Minibinder variants against a CdiI immunity protein domain

The target is a CdiI immunity protein domain-containing protein from Mycobacteriaceae.

Target sequence: MSDCPVPYDVEQFFGAYFHQDWPFEADDWQGIVDQYSGSATRTPRQLQTLATHIDELRGSCPDSELPTAMMDMGGFYDPRPEMTYTEWLGHVAERLRHHAATSDDSGASRTL

Starting binder sequence: SEKRERAIRIIRELKDDWRDAESAEEMRQVIEKYRGKAGEVEEFPELAARFKRLLDHFEALFRRREAREQ

All structures and binding outcomes here are computed predictions, not experimental measurements.

1. Binder F51, in helix 3, makes no lasting contact with the target. Does F51L reduce the binder's affinity? Prediction: No, it leaves it about as is. The smaller leucine also stays off the target, which probably explains the tolerance, although binder S23 loses its backbone hydrogen bond to target Y8. The starting binder remains the working design.

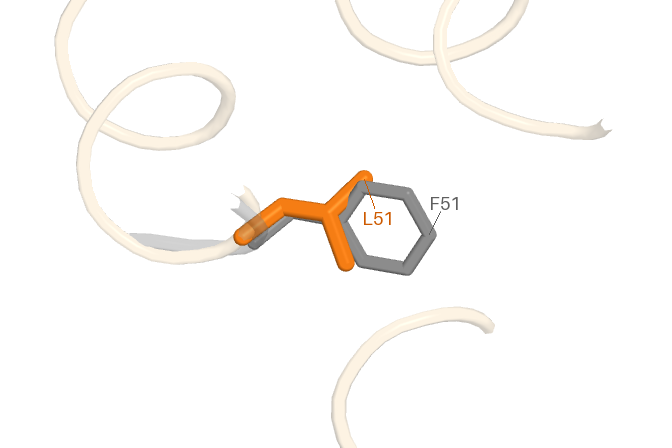
F51L is shown with the old side chain gray and the new one orange; target residues, blue in close-ups, are too distant to appear. Dashes in these pictures mark polar contacts in a single prediction; the discussion ignores those that don't recur across predictions.

2. Binder R53, in helix 3, forms a salt bridge with D21 in a target loop. Will R53D let the binder engage the target more strongly? Prediction: No, far less strongly. Aspartate puts a negative charge beside target D21, likely turning attraction into repulsion. Other contacts also slip, including that of binder M27 with target Y8. The binder keeps R53.

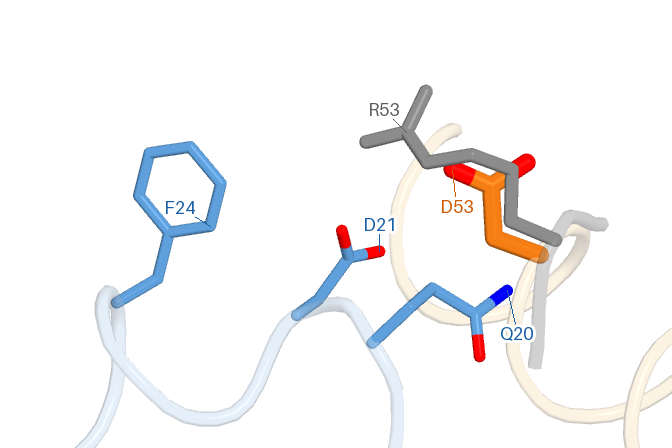
R53D is shown with target Q20, D21 and F24.

3. Binder S23, in the loop after helix 1, makes a backbone hydrogen bond to target Y8. Would the binder bind better or worse after S23D? Prediction: Neither, it should be similar. Aspartate only grazes the tyrosine, suggesting that this hydrogen bond contributes little. The mutation is not carried forward.

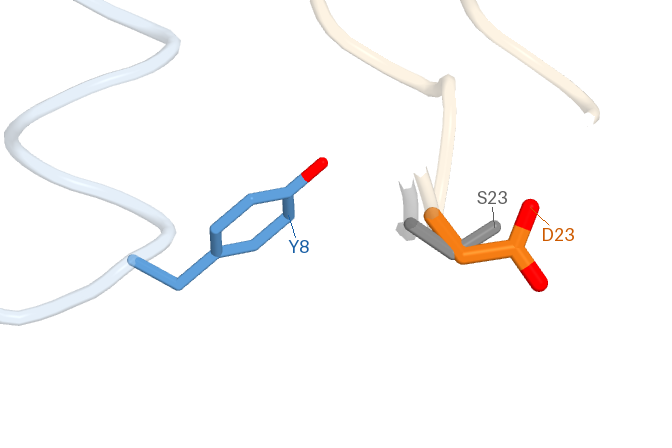
S23D is shown with target Y8.

4. Binder E46, in helix 3, has no stable partner on the target. Does E46D reduce affinity? Prediction: No, it stays much the same. Aspartate keeps the negative charge on a shorter side chain and likewise finds no partner, so the interface probably changes little. The working design is unchanged.

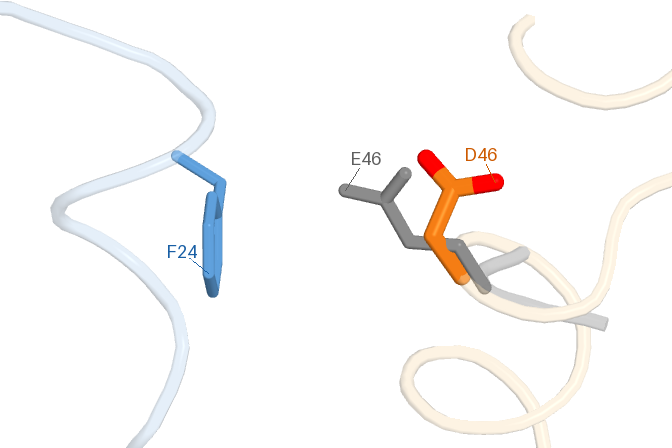
E46D is shown with target F24.

5. Binder R68, near the end of helix 3, forms a salt bridge with target E11. Will R68S let the binder engage more strongly? Prediction: No, much less strongly. Serine makes no lasting target contact, while binder R64 gains a salt bridge with target D72. Serine's short side chain or weak preference for helices may matter, but the contacts alone do not explain so large a drop. The binder keeps R68.

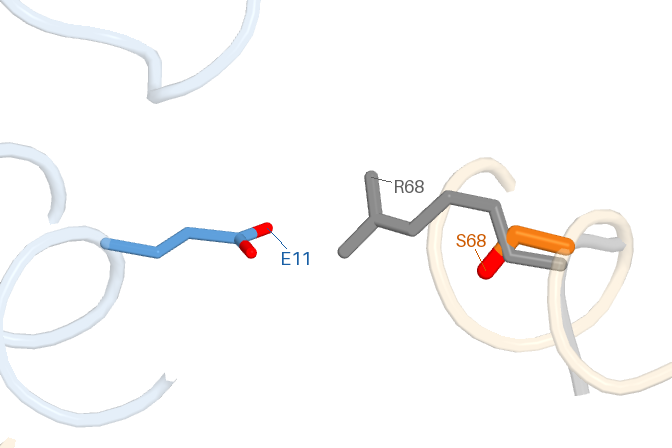
R68S is shown with target E11.

6. Binder L54, in helix 3, rests against H19 in a target loop. Would the binder bind better or worse after L54Q? Prediction: Far worse, apparently. Glutamine still lies against the histidine, and binder K15 and H57 even gain contacts. The likely cost is that a polar amide covers the ring less favorably than leucine's branched hydrocarbon. Leucine stays.

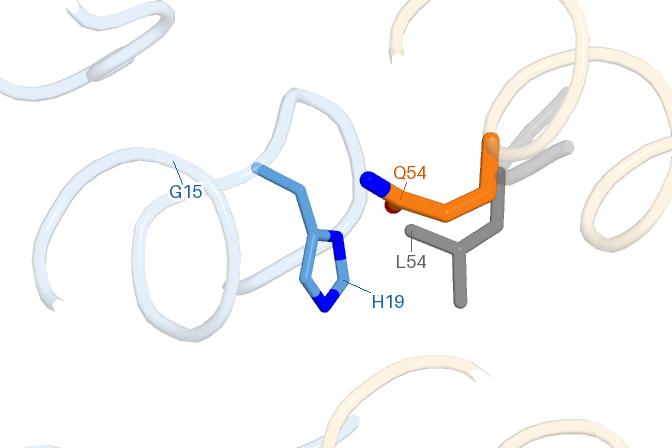
L54Q is shown with target G15 and H19.

7. Binder D16, in helix 1, hydrogen-bonds to target Y17. Does D16A reduce the binder's affinity for the target? Prediction: No, it raises it. Alanine gives up the bond and only brushes the tyrosine, so new contacts do not explain the gain. Alanine may stabilize the helix, or spare the cost of stripping water from a charge beside an acidic target. D16A enters the working design.

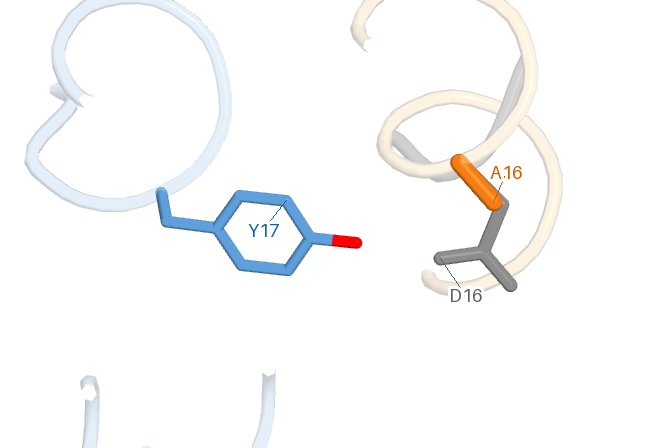
D16A is shown with target Y17.

8. Binder M27, in helix 2, leans on target Y8. Will M27I let the binder engage the target more strongly? Prediction: No, far less strongly. Isoleucine hardly reaches the ring, binder K15 loses its hydrogen bond to target Q35, and binder R19 changes partners. Methionine's long, flexible side chain probably spans a gap that the shorter, branched one cannot. The variant is dropped.

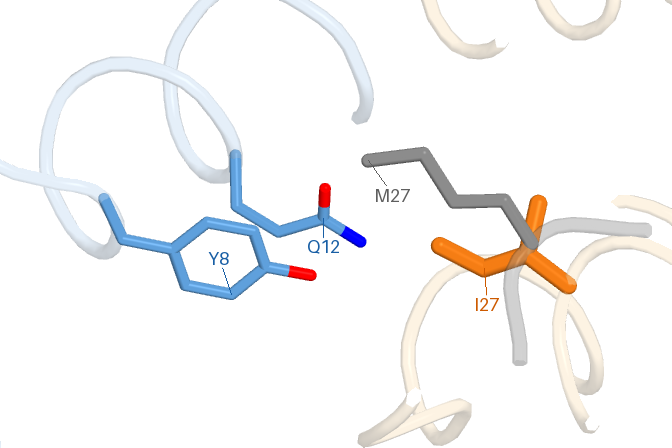
M27I is shown with target Y8 and Q12.

9. In helix 3, binder R53 has a salt bridge with target D21 and a backbone hydrogen bond to target Q20, while binder R64 hydrogen-bonds to the backbone of target D72. Would binding be better or worse after R53H and R64Y together? Prediction: Much worse. The variant cannot be placed reliably on the target, so its contacts are unknown. Removing two positive charges near acidic residues is a plausible cause, but this variant cannot separate the mutations. Neither is kept.

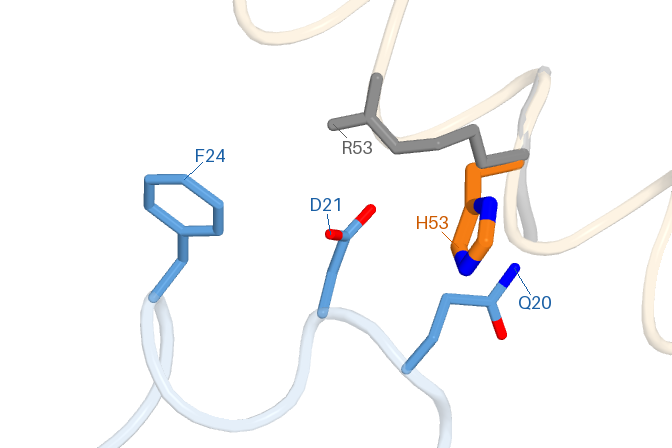
R53H is shown with target Q20, D21 and F24, with the variant laid onto the earlier design's pose.

10. Does R53F alone, replacing the binder arginine that meets target Q20 and D21, reduce affinity? Prediction: Yes, it reduces it greatly. Again, no trustworthy bound arrangement emerges. Phenylalanine offers bulk but cannot pair with a carboxylate, which suggests that this position needs a positive charge. The arginine stays.

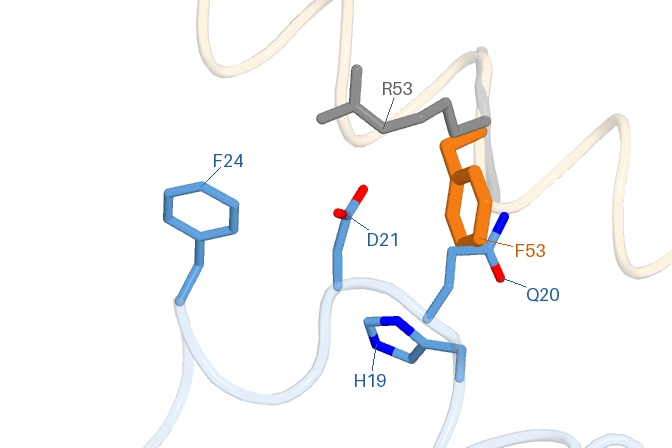
R53F is shown with target H19, Q20, D21 and F24, with the variant laid onto the earlier design's pose.

11. Binder D20, at the end of helix 1, forms a salt bridge with R42 in a target loop. Will D20A let the binder engage more strongly? Prediction: No, less strongly. Alanine has no lasting target contact, and binder R19 trades contacts with target Y17 and Y36 for ones with target A16 and E25. Besides making its bridge, the aspartate may ease repulsion between binder R19 and target R42. It is retained.

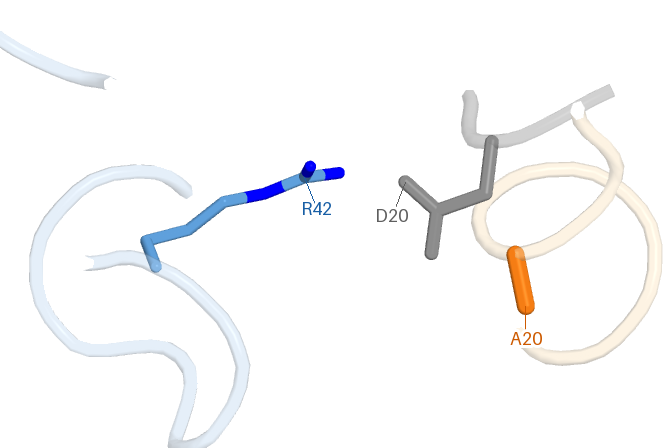
D20A is shown with target R42.

12. In helix 3, binder F58 sits against target A16, and binder L61 against target G15 and G74. Would the binder bind better or worse after F58W with L61F? Prediction: Far worse. How this variant sits on the target is uncertain. Alanine and glycine let a helix approach closely, so larger rings may crowd the fit, though neither mutation can be blamed individually. Both are discarded.

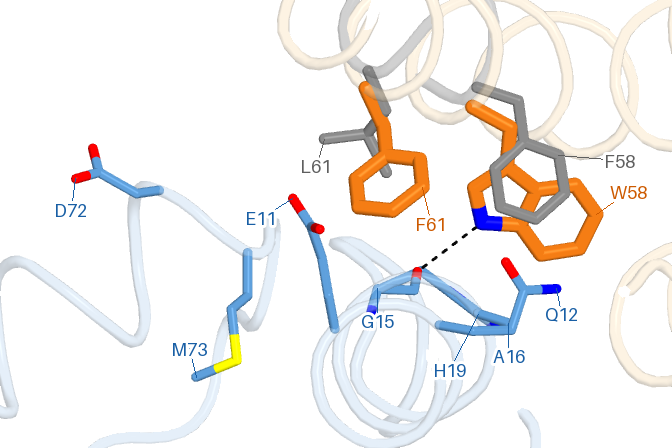
F58W and L61F are shown with target residues including G15, A16, H19 and M73.

13. Binder W18, in helix 1, lies against target A16 and makes a backbone hydrogen bond to target Q12, while binder E22, in the following loop, grazes target Y8. Do W18Y and E22R together reduce affinity? Prediction: No, they raise it. Tyrosine keeps the backbone bond but not the packing, and arginine still only grazes target Y8. Binder R19 gains packing against target Q12 and a hydrogen bond to target Y36, giving up its bonds to target Y17 and T41 and its packing against target R42. That rearrangement may help, as may a more positive charge facing an acidic target, but neither mutation can be credited alone. Both join the working design.

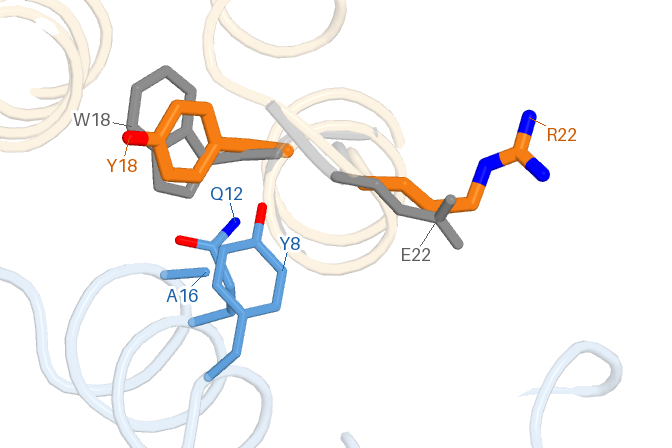
W18Y and E22R are shown with target Y8, Q12 and A16.

14. Binder L54 still covers target H19. Will L54S let the binder engage the target more strongly? Prediction: No, much less strongly. Serine scarcely reaches the histidine, and binder K15 and R64 each lose a contact. Taken with the glutamine variant, this suggests that the site needs both bulk and nonpolar character. The working design keeps leucine.

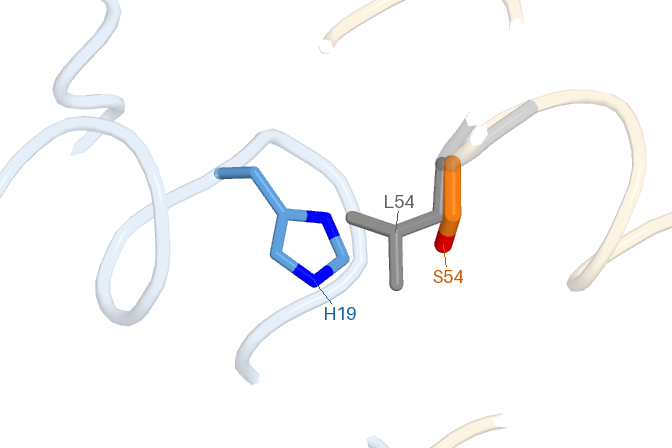
L54S is shown with target H19.

15. Binder R12, in helix 1, has no persistent target contact. Would binding be better or worse after R12Q? Prediction: Neither, it should be similar. Glutamine just brushes target E25 and Q35, so the position is probably too peripheral to matter much. The mutation is not adopted.

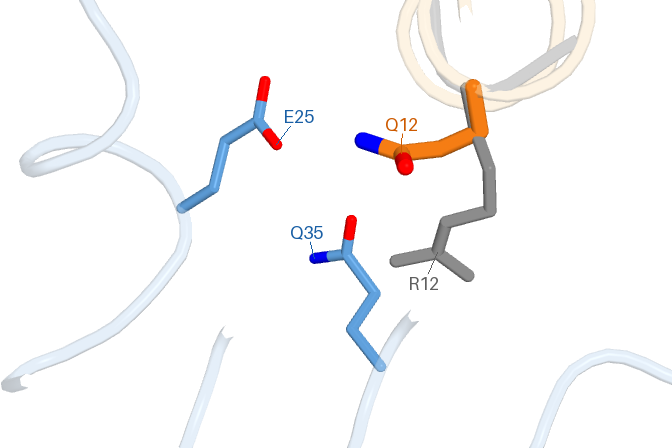
R12Q is shown with target E25 and Q35.

16. Binder S23 makes its backbone hydrogen bond to target Y8, and binder R68 pairs with target E11. Do S23V and R68Q together reduce affinity? Prediction: No, they leave it about as is. Both interactions disappear, while salt bridges form between binder R50 and target E25 and between binder R64 and target D72. These may compensate, although the latter also appears with R68S. Glutamine may also suit the helix better than serine, or valine may offset a loss. The working design is unchanged.

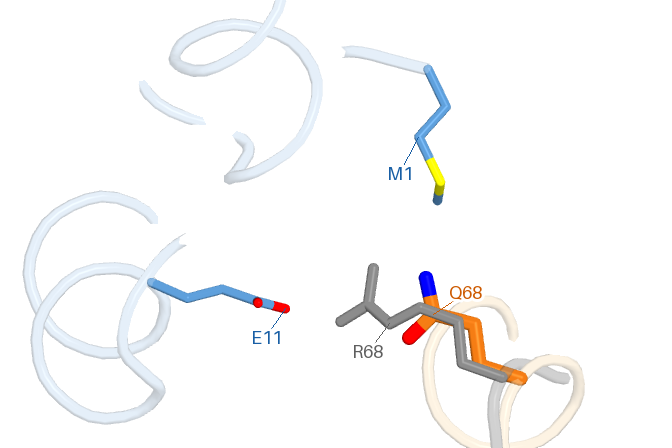
R68Q is shown with target M1 and E11.

17. Binder K15, in helix 1, lies against target Y17 and E25, forms a salt bridge with that glutamate and hydrogen-bonds to target Q35. Binder R64 bonds to the backbone of target M71 and D72. Will K15I with R64K let the binder engage more strongly? Prediction: No, far less strongly. The binder shifts, with isoleucine resting on target H19 and E25 but making no polar bonds. Binder K64 keeps the bond to target D72 and pairs with target E11, while binder Y18 and R19 lose their hold on target Q12. Losing the polar contacts of binder K15 is a plausible cause, but the two mutations are not tested separately. Neither is kept.

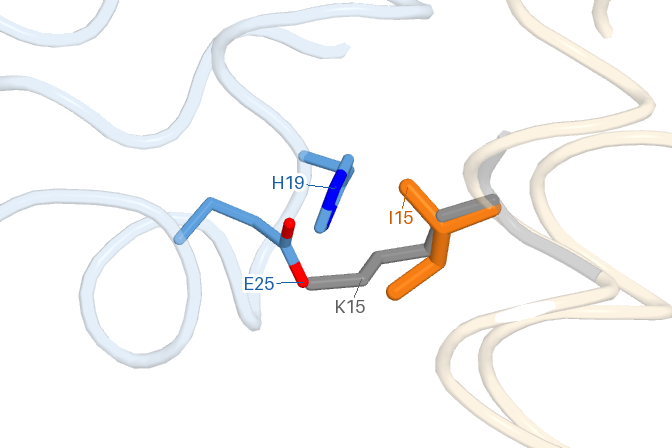
K15I is shown with target H19 and E25, with the old binder laid onto the new pose.

The best design overall carries D16A, W18Y and E22R. It is predicted to bind far better than the starting binder, and its interface is modelled with confidence.

Final binder sequence: SEKRERAIRIIRELKADYRDARSAEEMRQVIEKYRGKAGEVEEFPELAARFKRLLDHFEALFRRREAREQ

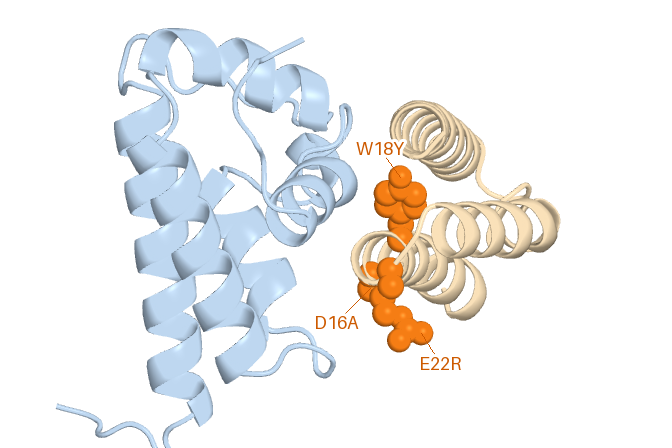
The final complex shows the target in pale blue and the binder in pale orange, with the D16A, W18Y and E22R side chains as orange spheres.

The predictions favor a binder that combines close nonpolar packing with well-placed charges. In helix 3, they favor arginine at position 53 for target D21 and leucine at 54 for target H19. Binder F58 and L61 fit against target A16 and G15, and binder M27 supplies the reach to target Y8. In helix 1, they favor aspartate at 20 for target R42, alanine over aspartate at 16, and probably lysine at 15 for target E25 and Q35. Binder Y18 and R22 are favored as a pair. Binder R64, R65 and R68 meet the acidic region around target E11 and D72, although glutamine is tolerated at 68 alongside S23V.

The changes to avoid, according to the predictions, are acidic or aromatic residues at binder position 53, polar residues at 54, isoleucine at 27, alanine at 20, serine at 68, and enlarging 58 and 61 together. The substitutions tried at binder positions 12, 23, 46 and 51 make little difference to predicted binding.